# Comparing nanobody variants against a DUF739 family protein

The target is a DUF739 family protein: MGFDYAKLKGRITEIYGSQSEFAKAMELSERSISLKLNGRVPFSQPEISRALALLNLDVTQASDYFFALKVQ

The starting nanobody, numbered sequentially along its chain: QLQLVESGGGLVQPGGSLRLSCAASGFPFDAFRMAWVRQPHGKGLEYIATIRYDGGDTYYSDSVKGRFTISRDNAKNTLYLQMNSLKPEDTAMYYCARLRSARRNEFDYKGQGTQVTVSS

In silico complex, binder last:
Amino acid sequence: MGFDYAKLKGRITEIYGSQSEFAKAMELSERSISLKLNGRVPFSQPEISRALALLNLDVTQASDYFFALKVQ
Amino acid sequence: QLQLVESGGGLVQPGGSLRLSCAASGFPFDAFRMAWVRQPHGKGLEYIATIRYDGGDTYYSDSVKGRFTISRDNAKNTLYLQMNSLKPEDTAMYYCARLRSARRNEFDYKGQGTQVTVSS
Repeated sequence: MGFDYAKLKGRITEIYGSQSEFAKAMELSERSISLKLNGRVPFSQPEISRALALLNLDVTQASDYFFALKVQ
Repeated sequence: QLQLVESGGGLVQPGGSLRLSCAASGFPFDAFRMAWVRQPHGKGLEYIATIRYDGGDTYYSDSVKGRFTISRDNAKNTLYLQMNSLKPEDTAMYYCARLRSARRNEFDYKGQGTQVTVSS
């Protein structure tokens, strides 16, 4: 099962301008953010919670950004 | 309704100490890197200290390093600045700021400030 992060990537660009700037806000490396957004490494629950806050989203929006399933 | 409210400023003699506080509300305080920024009268803003969302990874400018200590209490949504060995050149308006990222020059919200005046 894989997640579709297209909406998350769009929000990152809207708020931070780049994945590199979002990585700095998350206090994570660019490599770590890239691996997570490509589905190679999962986001942890604390990381999802912080990401929602940094992107000005609330917990009710988590499903659209972090749990959207890839269409097969 | 996002608010940052600074307090604890005042008049102090050289060599004295003050502790500044910043009460945060209206946002998840424990998700954000925070900073103290000061502005001497008629001069630009100086980022003097930053602290990571969890209390780690502090930064200090050379002008305050060793004399000032930034800290935070996430249970109380409060940021602190302990200022020791104060000098006349520390006289400024002191602001609490919420940072967008680890970059110290990118705040997105700043409080109204508290005045610190150091004079003999």

None of these binders has been made or assayed; all structures and binding effects are predictions.

## Trial 1: P28T+R103N

The binder's Pro28 rests on target Ala53, while its Arg103 forms a salt bridge with target Glu21 but lies near the positive Lys24. The predicted interaction with the target benefits from P28T+R103N, and this variant becomes the running best.

Thr28 still rests on Ala53, and Asn103 only grazes Lys24. Relief of charge repulsion may outweigh the lost salt bridge, though neither edit can be credited separately.

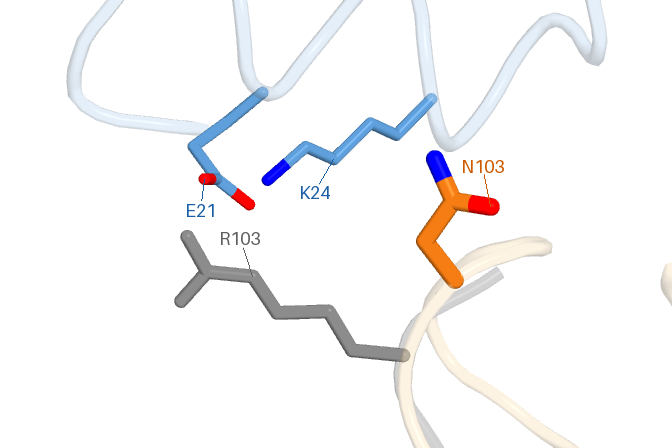
R103N beside target Glu21 and Lys24, with the old side chain gray, the new one orange and target residues blue. These views use one predicted model apiece and draw its polar contacts as dashes; the text goes by what most predictions agree on, which may be fewer bonds.

## Trial 2: S101P

The binder's Ser101 lies against target Lys24. In predicted binding, S101P makes the binder superior to the running best, so the edit is kept.

Pro101 nestles against target Tyr16, Ala25 and Leu54. Elsewhere in the binder, Arg52 gains a salt bridge to target Glu27, Arg100 leaves Tyr16, and Ala102 trades a backbone hydrogen bond with Lys24 for packing against Lys24 and Ala25. Proline's nonpolar ring probably suits this hydrophobic patch and may stiffen the loop.

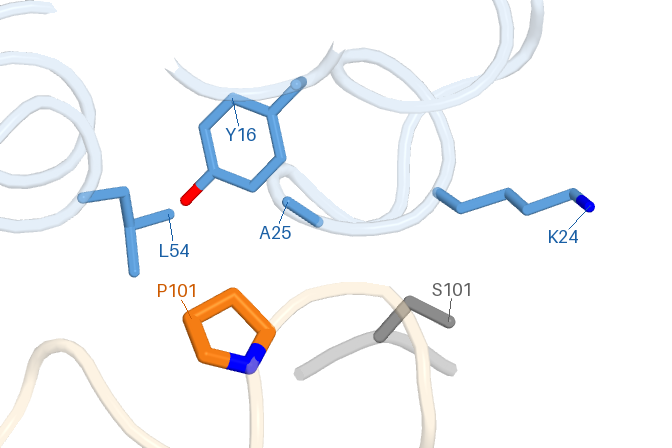
S101P with target Tyr16, Lys24, Ala25 and Leu54.

## Trial 3: Y53V+P101H

The binder's Tyr53 leans on target Glu27 and Arg50, and its Pro101 on Tyr16, Ala25 and Leu54. Of the running best and the Y53V+P101H variant, the better predicted binder is the running best, by far.

The variant cannot be placed reliably on the target, so its contacts are unknown. Valine may be too short, histidine too bulky and polar, or both.

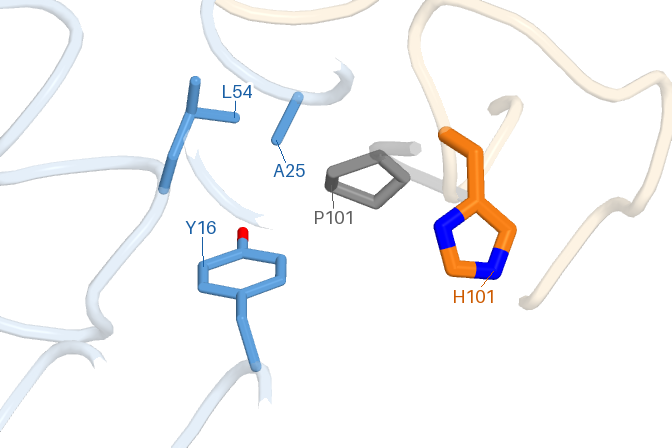
P101H overlaid on the earlier pose, with target Tyr16, Ala25 and Leu54.

## Trial 4: R52I+Y53D

Both binder residues touch target Glu27: Arg52 forms a salt bridge with it, and Tyr53 also reaches Arg50. The modelled interaction suffers greatly with R52I+Y53D.

No dependable binding arrangement emerges. Removing a positive charge and adding a negative one beside Glu27 plausibly turns attraction into repulsion.

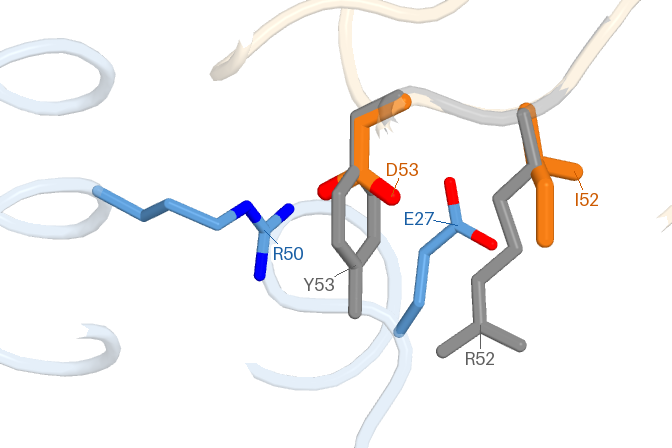
R52I+Y53D overlaid on the earlier pose, with target Glu27 and Arg50.

## Trial 5: D30W+Y53K

The binder's Asp30 just brushes target Arg50, while its Tyr53 sits against Arg50 and Glu27. D30W+Y53K is expected to make the binder far inferior to the running best.

The variant's position is uncertain. Lysine could attract Glu27 yet repel Arg50, and it lacks tyrosine's flat ring; tryptophan's share in the result is unknown.

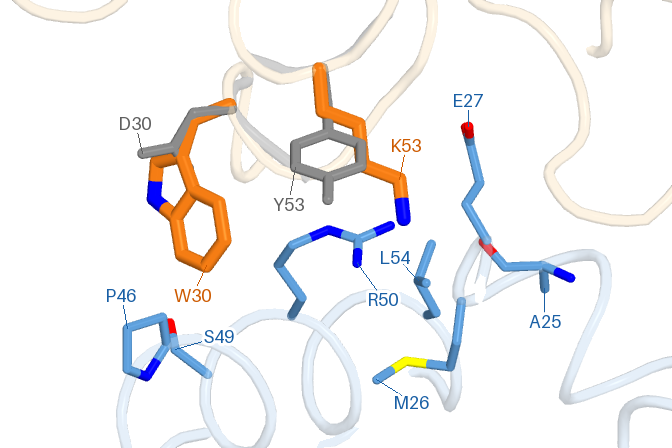
D30W+Y53K on the earlier pose, with target Ala25, Met26, Glu27, Pro46, Ser49, Arg50 and Leu54.

## Trial 6: Y53E

Here the binder's Tyr53, which contacts target Glu27 and Arg50, changes alone. Between the running best and the Y53E variant, the predictions strongly prefer the running best.

No trustworthy complex results, showing that one edit here can unsettle the modelled interface. Glutamate might pair with Arg50, but probably repels Glu27 and gives up the ring's packing.

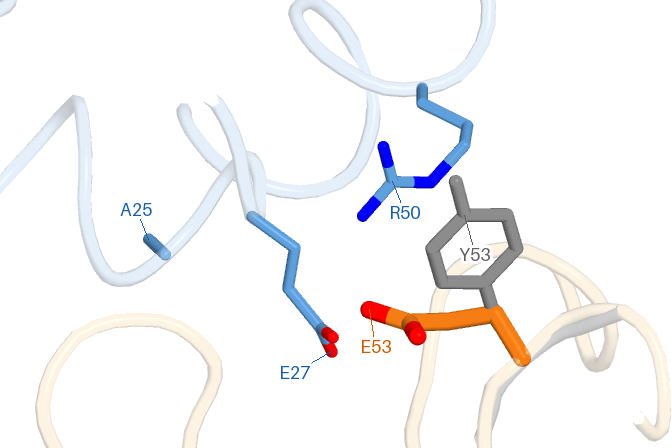
Y53E on the earlier pose, with target Ala25, Glu27 and Arg50.

## Trial 7: F32I

The binder's Phe32 presses against target Leu54. The computed interaction between the target and the F32I variant suffers badly.

Ile32 hardly reaches Leu54, and binder Arg52 loses its salt bridge to target Glu27. Being hydrophobic is apparently insufficient here: the shorter, branched side chain seems unable to fill the ring's space.

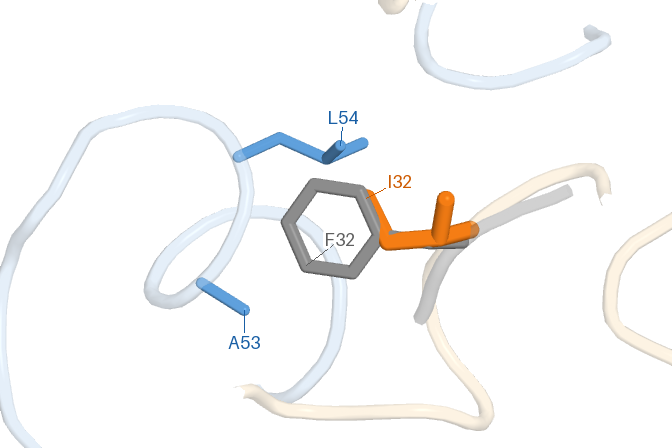
F32I with target Ala53 and Leu54.

## Trial 8: Y53M

Methionine replaces the binder's Tyr53, which lies across target Glu27 and Arg50. In predicted binding, Y53M leaves the binder far below the running best.

The new contacts cannot be assigned with confidence. Since methionine is uncharged, repulsion cannot explain every loss at this position; the missing ring or hydroxyl is a likelier common cause.

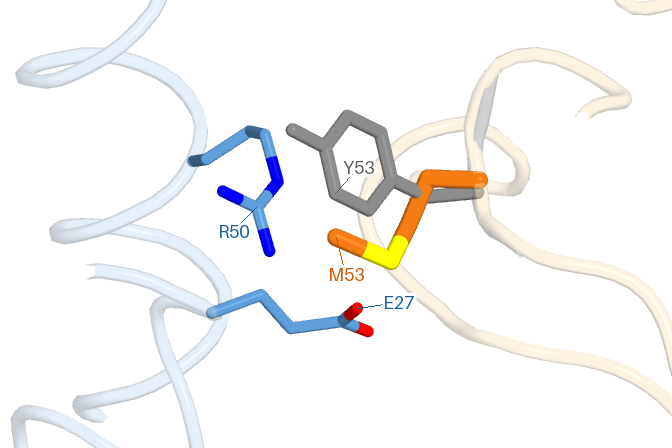
Y53M on the earlier pose, with target Glu27 and Arg50.

## Trial 9: R33Y

The binder's Arg33 makes a salt bridge with target Glu27. Of the running best and the R33Y variant, the running best is expected to bind much better.

The variant finds no well-defined place on the target. Tyrosine can donate a hydrogen bond but has no positive charge, suggesting that the salt bridge is an anchor.

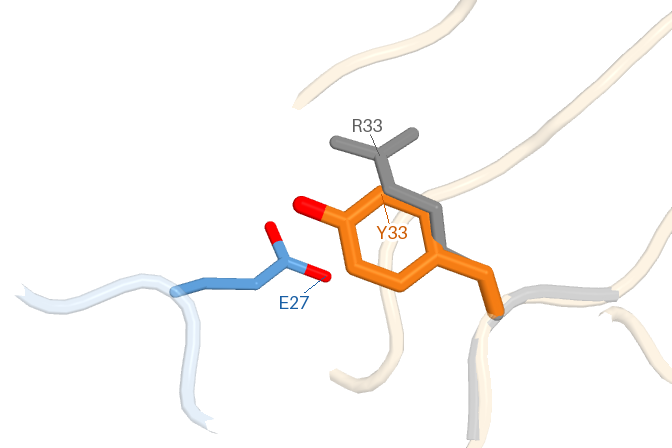
R33Y on the earlier pose, with target Glu27.

## Trial 10: R104T+E106D

In the running best, binder Arg104 also forms a salt bridge with target Glu27, whereas binder Glu106 has no consistent target contact. The predicted interaction suffers severely with R104T+E106D.

The binding geometry is unresolved. Losing another positive partner for Glu27 is the simplest explanation, although Asp106 could also disturb the loop.

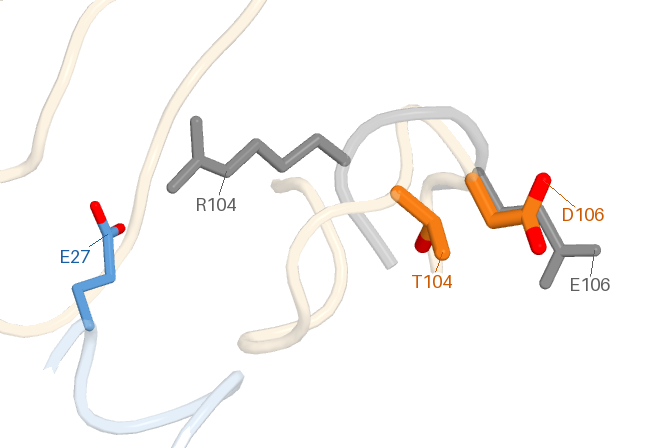
R104T+E106D on the earlier pose, with target Glu27.

## Trial 11: D30W+Y53E

The binder's Asp30 skims target Arg50, and its Tyr53 meets both Arg50 and Glu27. By prediction, D30W+Y53E makes the binder much weaker than the running best.

As with Y53E alone, there is no reliable fit. Tryptophan at position 30 evidently cannot compensate, though its own effect remains unclear.

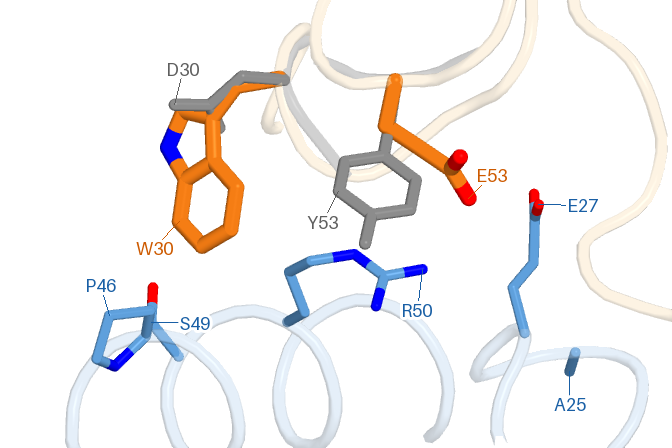
D30W+Y53E on the earlier pose, with target Ala25, Glu27, Pro46, Ser49 and Arg50.

## Trial 12: Y53Q+P101M

The binder's Tyr53 contacts target Glu27 and Arg50, while its Pro101 covers Tyr16, Ala25 and Leu54. Set against the Y53Q+P101M variant, the running best is by far the better modelled binder.

The variant has no convincing placement. Both edits exchange a ring for a flexible chain, which may cost shape complementarity at either site.

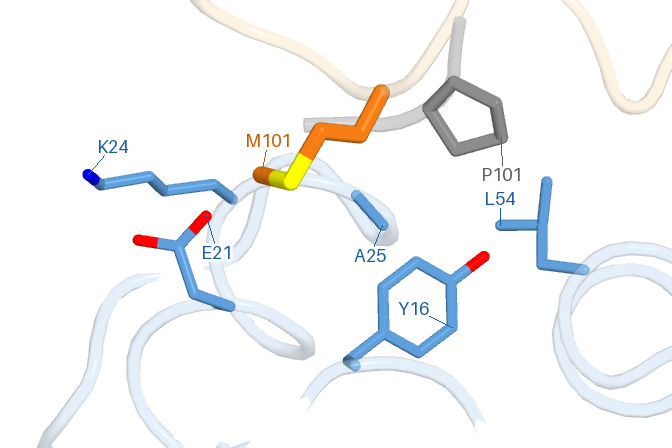
P101M on the earlier pose, with target Tyr16, Glu21, Lys24, Ala25 and Leu54.

## Trial 13: D30F+A102P

The binder's Asp30 makes only glancing contact with target Arg50, and its Ala102 rests on Lys24 and Ala25. The computed interaction benefits from D30F+A102P, and both edits join the running best.

Phe30 lies against Arg50, and Pro102 reaches target Tyr16 as well as Lys24 and Ala25. Binder Phe32 gains contact with target Ala53, while binder Pro101 leaves Tyr16 and binder Arg52 loses its salt bridge to Glu27. An aromatic face suits arginine's flat, charged group, and a second proline may steady the loop; either or both could explain the gain.

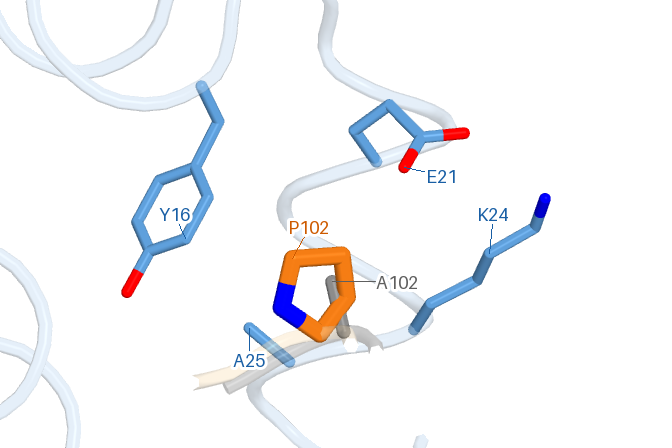
A102P with target Tyr16, Glu21, Lys24 and Ala25.

## Trial 14: F30R+R33K

The binder's Phe30 sits on target Arg50, and its Arg33 pairs with Glu27. In expected binding, F30R+R33K makes the binder far inferior to the running best.

The complex is too uncertain to read contacts from. Arg30 may repel Arg50, while Lys33 keeps the charge but may lack arginine's reach and hydrogen-bonding geometry.

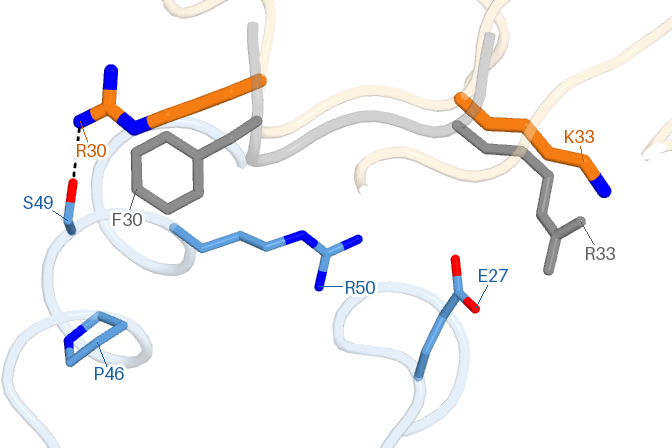
F30R+R33K with target Glu27, Pro46, Ser49 and Arg50.

## Trial 15: Y53L

The binder's Tyr53 now hydrogen-bonds to target Arg50, besides packing against it and Glu27. Of the running best and the Y53L variant, the predictions favor the running best by a wide margin.

No clear binding mode appears. Leucine offers hydrophobic bulk without a ring or hydroxyl, again suggesting that tyrosine's particular shape and chemistry matter.

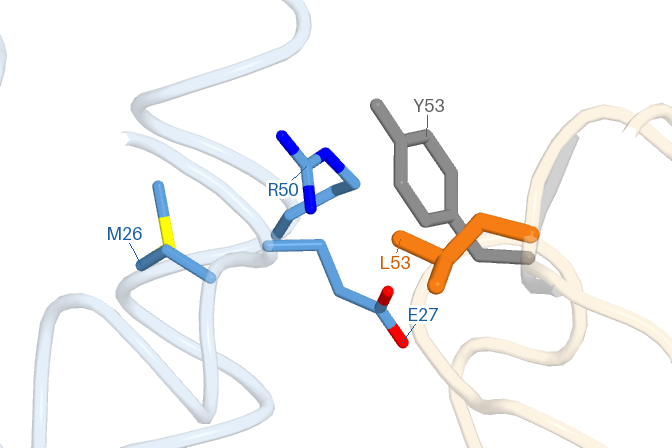
Y53L on the earlier pose, with target Met26, Glu27 and Arg50.

## Trial 16: T28I

The binder's Thr28 touches target Ala53. The predicted interaction suffers with T28I, so threonine stays.

Ile28 touches Ala53 too, and the contacts do not explain the difference.

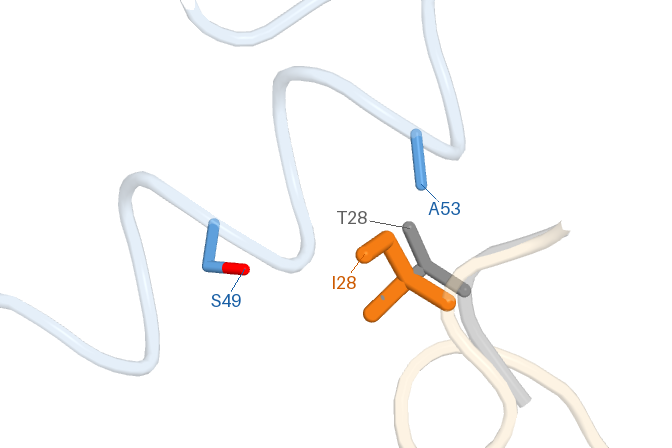
T28I with target Ser49 and Ala53.

## The best design

The overall best carries P28T+D30F+S101P+A102P+R103N. It is predicted to bind far better than the start, with moderate confidence in the modelled interface.

Its sequence: QLQLVESGGGLVQPGGSLRLSCAASGFTFFAFRMAWVRQPHGKGLEYIATIRYDGGDTYYSDSVKGRFTISRDNAKNTLYLQMNSLKPEDTAMYYCARLRPPNRNEFDYKGQGTQVTVSS

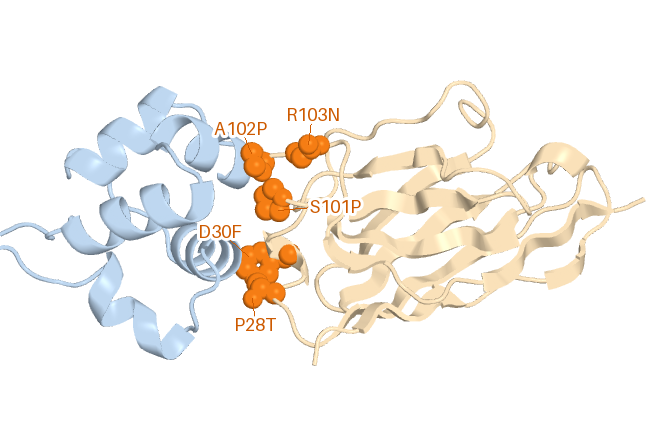
The whole complex, with the target pale blue, the binder pale orange and side chains that differ from the start as orange spheres.

## What this target wants

Around target Glu27, the predictions favor arginines at binder positions 33, 52 and 104. Arg33 and Arg104 form salt bridges in the best design while Arg52 packs alongside, though only Arg33 is examined by a single edit. They also favor binder Tyr53 spanning Glu27 and Arg50. Every variant replacing it fares far worse, although no other aromatic residue is tried.

Along the target helix bearing Arg50, Ala53 and Leu54, the favored binder residues are Phe32 and, on the evidence of a paired edit, Phe30, with threonine preferred to isoleucine at 28. The patch around target Tyr16, Ala25 and Leu54 appears to suit compact, rigid side chains: Pro101 helps by itself, and Pro102 is part of a favorable pair. So is the neutral Asn103 near target Lys24.

The predictions argue against charged or aliphatic replacements for Tyr53, trading Phe32's ring for a shorter side chain, and stripping arginines from around target Glu27. More tentatively, they discourage new positive charge beside target Arg50 and larger residues at binder position 101.